The starting design was a 76-residue minibinder that rested mainly on two helices against its target, the UPF0179 protein MmarC7_0952 from Methanococcus maripaludis. Every structure and binding outcome here came from computation, not from experiment.

The target sequence: MKKITLIGSELAKTGNEFIYLGPLEECEPCRFKRICHNNLDVGTRYKIVSVRSANHPCTVHENGVKVVEVMPAEFTIIIESKKALEGVTLTHVDVHCDRVCCENYLSCHPEGISGKYRVSSILPEKVECKKGNSLKKISIVPVQQ

The starting binder: NEEEYEAAGERLTDALRLYSYDVESVRYRVEERGGETYYIYEVRFKDGRVFRRTYPVSDADAQQRFRRDFREFLMQ

The binder's first helix ran from target Cys101, past Leu106, to a strand where binder Leu18 made a backbone-to-backbone hydrogen bond with target Ile19. The second helix stretched from the target's Val100 and Tyr105, past Glu111, to Leu21. Each candidate added mutations to the best binder so far, which we'll call the incumbent.

## Candidate 1

Ala8Leu enlarged a residue touching target Cys101, and Met75Arg replaced one lying against target Leu21 and Leu24. Computed binding went up slightly, making this the incumbent. Leu8 reached target Val100 and binder Leu12 met target Leu106, while Arg75 only grazed its neighbours. Rearranged nonpolar packing may have helped, though neither mutation was tested alone.

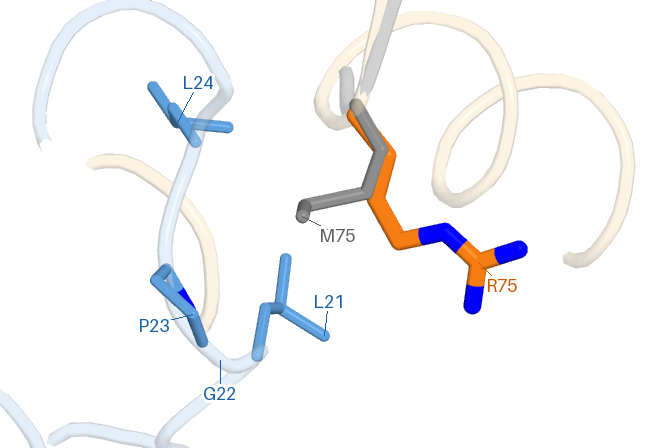
Met75Arg beside target Leu21 and Leu24, with the old side chain gray, the new one orange and target residues blue. These views use one predicted model apiece and draw its polar contacts as dashes; the text follows the consensus of the predictions, so the two can differ.

## Candidate 2

Next came Leu18Asn and Gln64Ser. The leucine had nestled against target Glu17, Ile19 and Arg45, and the glutamine against target His109. The pair was predicted to be strongly deleterious. No reliable pose emerged, but a small polar residue at position 18 plausibly covered the target strand poorly.

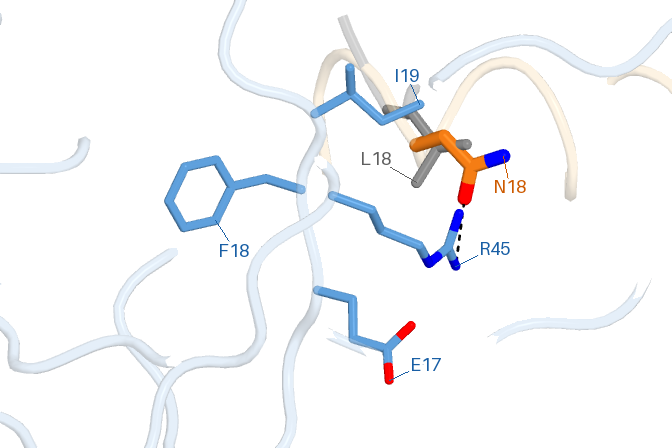
Leu18Asn with target Glu17, Ile19 and Arg45.

## Candidate 3

Leu12Phe put a ring where leucine had touched target Leu106, and Tyr41Val removed one that skimmed target Val100. Computed binding went down. Phe12 added target Tyr105, but binder Arg11 lost its hydrogen bond to target Cys102, so the extra bulk may have shifted the helix.

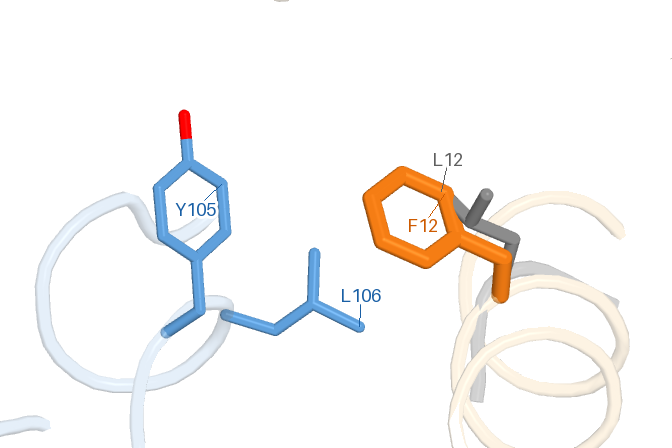
Leu12Phe beside target Tyr105 and Leu106.

## Candidate 4

Binder Arg11 had hydrogen-bonded to the backbone of target Cys101 and Cys102 while leaning on Glu103. Arg11Met was paired with Leu16Tyr, at a position without lasting contact, and the result was predicted to be deleterious. Methionine still touched target Glu103, but its side chain could donate no hydrogen bonds, a likely cost.

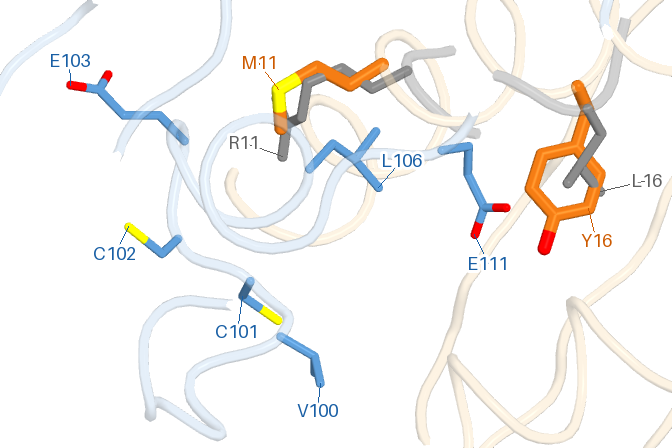
Arg11Met and Leu16Tyr with target Cys101, Cys102, Glu103 and Leu106.

## Candidate 5

Tyr5Arg and Tyr21Arg replaced rings resting on target Cys101 and Glu10, respectively. Computed binding hardly moved, and the incumbent stayed. Arg5 just brushed target Cys101, while Arg21 settled against target Leu11, suggesting that neither ring was essential.

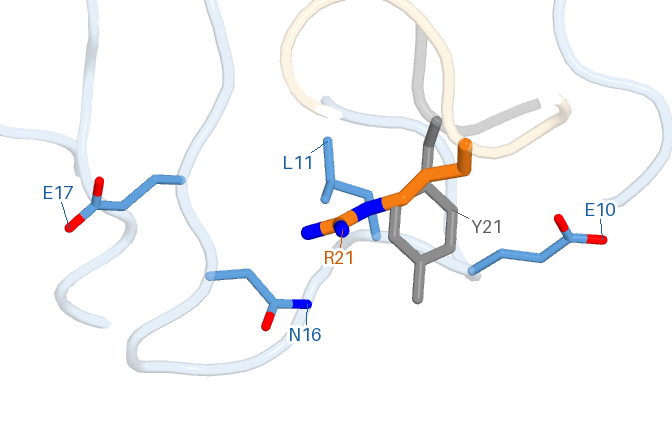
Tyr21Arg near target Glu10 and Leu11.

## Candidate 6

Leu18Val and Tyr21Ile altered contacts with the target's strand and Glu10. With them came Gln63Thr, at target Val100 and Tyr105, and Arg67Tyr, where arginine had bonded to target His109 and Glu111. Together they were predicted to be deleterious. Val18 kept the backbone hydrogen bond but lost target Glu17 and Arg45, Thr63 lost target Val100, and Tyr67 could form no salt bridge. Any of these losses could have contributed.

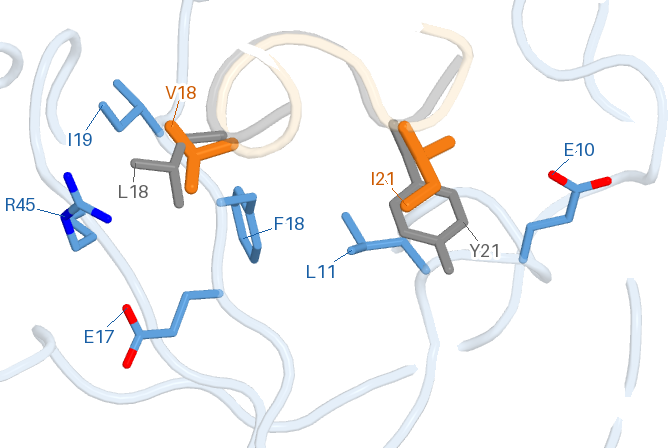
Leu18Val and Tyr21Ile with target Glu10, Glu17, Ile19 and Arg45.

## Candidate 7

Gln64Val changed a neighbour of target His109, and Arg67Met changed a salt-bridge partner of target Glu111. The combination was predicted to be neutral and was not kept. Val64 grazed target Tyr105, and Met67 still lay against Glu111. That salt bridge therefore seemed dispensable, at least in this pairing.

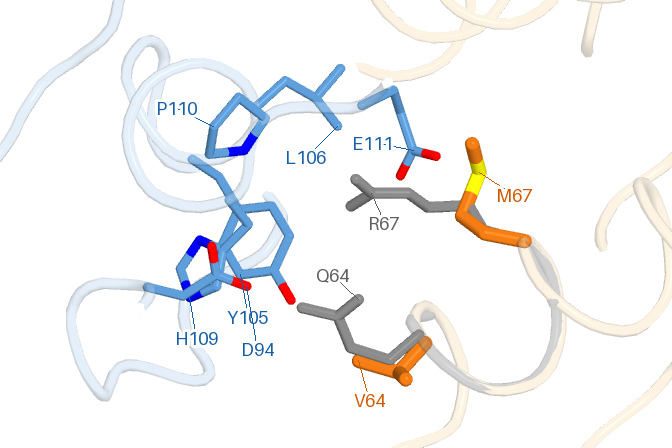
Arg67Met and Gln64Val with target Tyr105, His109 and Glu111.

## Candidate 8

Ala15Tyr enlarged a residue just within reach of target Leu106. Tyr19Phe altered a ring that lay on target Ile19 and Leu21 and hydrogen-bonded to Glu111. Computed binding went down sharply, and the binder could not be placed with confidence. Crowding at position 15 or the missing hydroxyl at 19 might have been responsible.

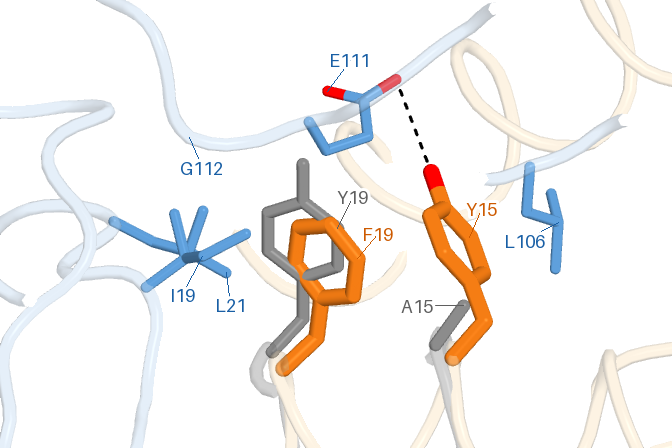
Tyr19Phe and Ala15Tyr with target Ile19, Leu21, Leu106 and Glu111.

## Candidate 9

Asp22His removed a negative charge close to target Glu10, while Arg71Tyr removed a positive charge paired with target Glu111. The prediction was strongly deleterious. With the pose uncertain, we could only suspect that losing the salt bridge outweighed any relief from repulsion.

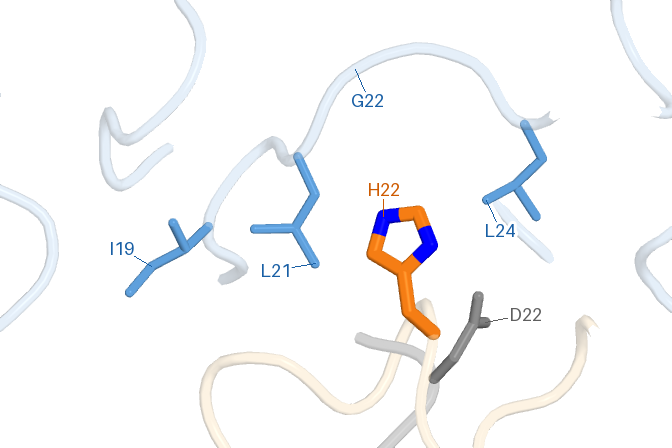
Asp22His, with the old binder laid onto the new pose, and target Ile19, Leu21 and Leu24.

## Candidate 10

Tyr19Met and Leu74Phe changed two residues that shared target Leu21, the tyrosine also engaging target Ile19 and Glu111. Computed binding went far down, leaving no trustworthy pose. Methionine offered neither ring nor hydroxyl, which again pointed to binder Tyr19, although the larger Phe74 could also have interfered.

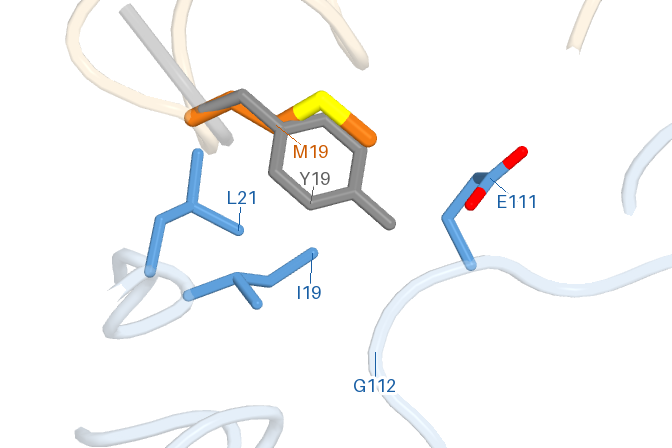
Tyr19Met beside target Ile19, Leu21 and Glu111.

## Candidate 11

Binder Gln63 had sat against target Val100 and Tyr105. Gln63Leu arrived with Glu24Val, at a strand position with no persistent contact. This pair was predicted to be beneficial and became the incumbent. Leu63 kept the same partners, Val24 stayed clear, and binder Arg71 gained target Leu21. Leucine may have suited that nonpolar patch, but its share of the gain was not isolated.

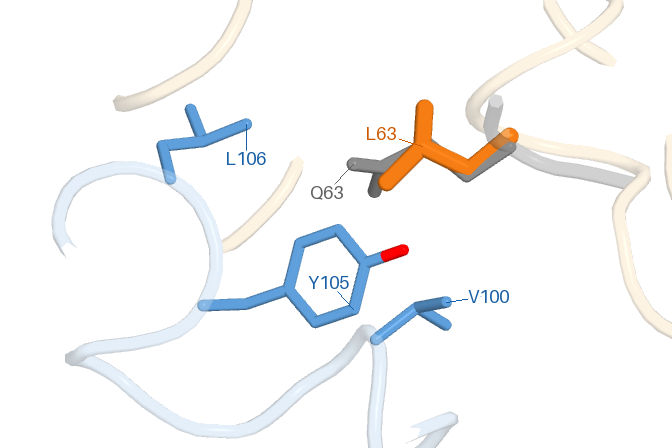
Gln63Leu with target Val100, Tyr105 and Leu106.

## Candidate 12

Leu63Gln restored glutamine at the same patch. It came with Tyr21His, beside target Glu10 and Leu11; Tyr28Val, at the fringe of target Val100 and Cys101; and Val30Pro, off the interface. Computed binding stayed about level, so the incumbent remained. Gln63 kept only target Tyr105 and His21 made faint contact, but binder Tyr39 picked up target Val100, perhaps compensating.

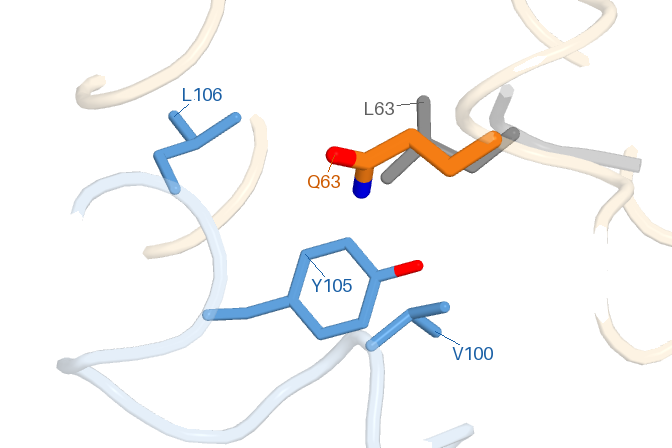
Leu63Gln beside target Val100 and Tyr105.

## Candidate 13

Tyr5Phe took the hydroxyl off a ring touching target Cys101, and Gln64Glu charged a residue lightly contacting target Asp94, Tyr105 and His109. These mutations were predicted to be severely deleterious. There was no dependable pose to inspect, but repulsion between Glu64 and target Asp94 was one possible cause.

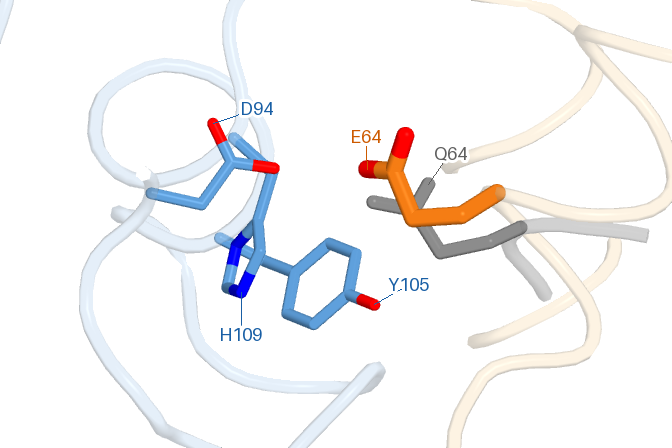
Gln64Glu with target Asp94, Tyr105 and His109.

## Candidate 14

Leu63Asn made the contact with target Val100 and Tyr105 polar, while Arg49Lys lay outside the interface. The prediction was neutral, and neither was carried forward. Asn63 held both partners, suggesting that this position did not strictly require a hydrophobic side chain.

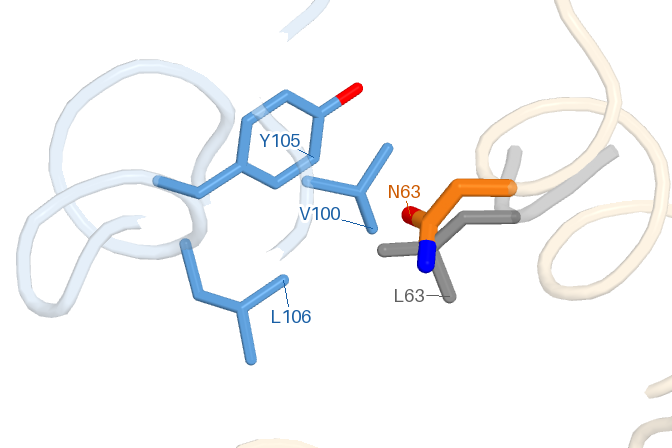
Leu63Asn near target Val100 and Tyr105.

## Candidate 15

Arg11Lys changed the hydrogen-bond donor to target Cys101 and Cys102, and Tyr19Ile changed the donor to target Glu111. Computed binding went down steeply. Lys11 bonded to the backbone of target Glu103 instead, and binder residues 4, 5 and 8 lost their hold on that loop. Ile19 kept target Ile19 and Leu21 but lost Glu111. Preserving charge at one site and nonpolar contact at the other was apparently not enough.

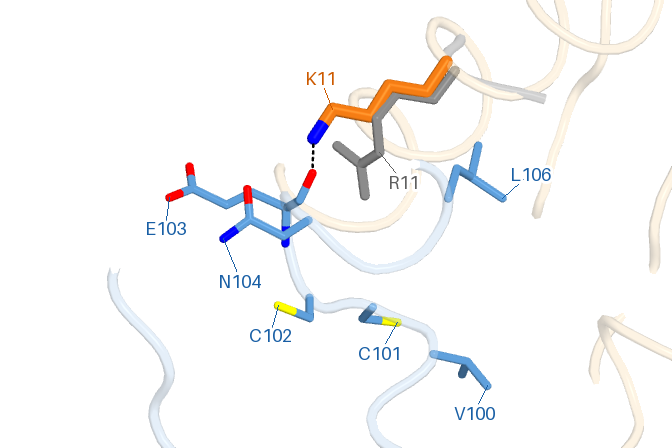
Arg11Lys with target Cys101, Cys102 and Glu103.

## Candidate 16

Glu4Val and Arg11Met changed two partners of target Cys101. Leu18Glu altered the contact with target Glu17, Ile19 and Arg45, and Arg75His replaced a hydrogen-bond donor to the backbone of target Leu21. The set was predicted to be highly deleterious, with no credible pose. Disturbing both ends of the first helix, including placing an acid near target Glu17, may have been too much.

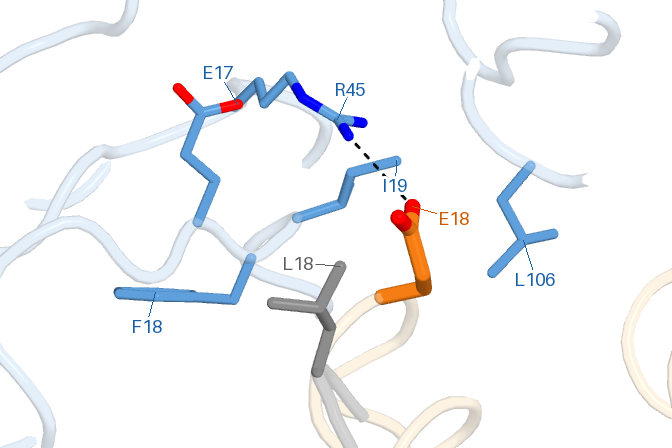
Leu18Glu beside target Glu17, Ile19 and Arg45.

## Candidate 17

Arg11Trp put a large ring where arginine had bonded to the target's cysteine pair, and Tyr28Ile replaced a glancing contact with target Val100 and Cys101. Here computed binding went down. Trp11 lay against target Cys102 and Glu103 without those hydrogen bonds, and Ile28 made no lasting contact. Packing seemed a poor substitute for arginine's polar grip.

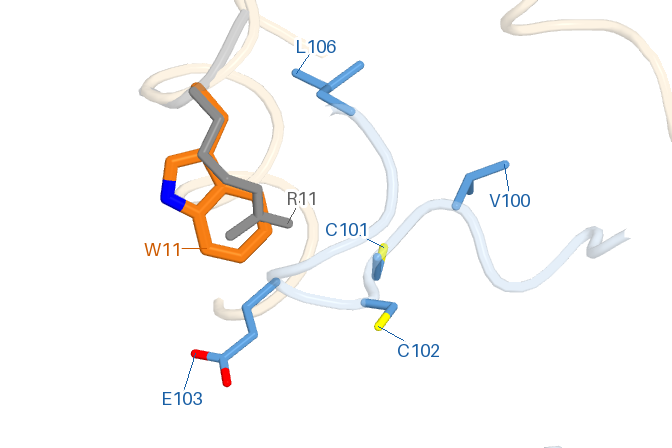
Arg11Trp with target Cys101, Cys102 and Glu103.

## Candidate 18

Tyr5Phe returned at target Cys101, now with Asp47Gly, Pro56Asn and Asp59Glu, all at positions without stable target contacts. The combination was predicted to be slightly beneficial and became the incumbent. Phe5 kept target Cys101, Glu59 reached target Val100 as binder Leu8 let go, and binder Ala60 met target Asp98. Glutamate's longer reach may have helped, though the credit could not be divided. Tolerance of Phe5 here also made Gln64Glu the likelier culprit in candidate 13.

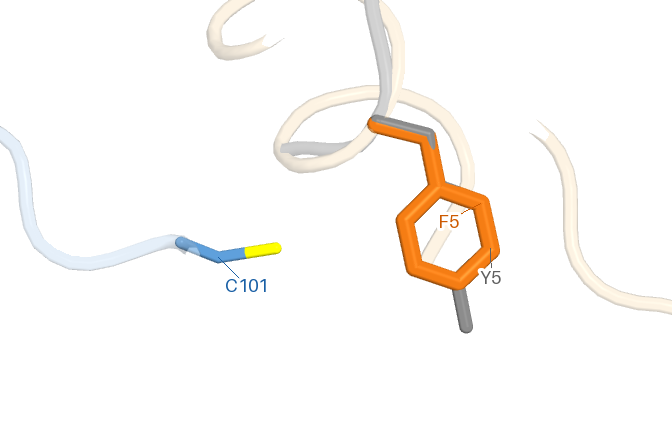
Tyr5Phe beside target Cys101.

## What the predictions favored

Candidate 18 was the best design overall, with a confidently modelled interface and computed binding far above the start. It carried Ala8Leu and Met75Arg, then Glu24Val and Gln63Leu, and finally Tyr5Phe, Asp47Gly, Pro56Asn and Asp59Glu.

Its sequence: NEEEFEALGERLTDALRLYSYDVVSVRYRVEERGGETYYIYEVRFKGGRVFRRTYNVSEADALQRFRRDFREFLRQ

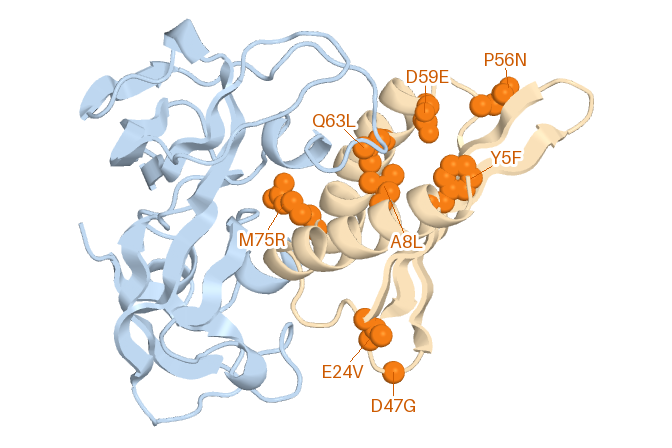
The final complex, with the target pale blue, the binder pale orange and side chains that differ from the start as orange spheres.

So what did this target want? Mutations always came in groups, so each lesson was an inference, but the predictions consistently favored keeping three residues on the binder's first helix. Position 11 called for arginine, to hydrogen-bond to the backbone of target Cys101 and Cys102. Position 18 called for leucine, to cover the target strand around Ile19. Position 19 called for tyrosine, to combine packing against target Ile19 and Leu21 with a hydrogen bond to Glu111.

The gains came around that core. The favored design put binder Leu63 on target Val100 and Tyr105, though asparagine was tolerated, and retained binder Arg71 and Leu74 against target Leu21, with the arginine also pairing with Glu111. Binder positions 5, 21 and 67 appeared more forgiving. The predictions argued against replacing any of the three core residues and, more tentatively, against large rings at binder positions 12, 15, 71 and 74 or an acid at position 64, near target Asp94.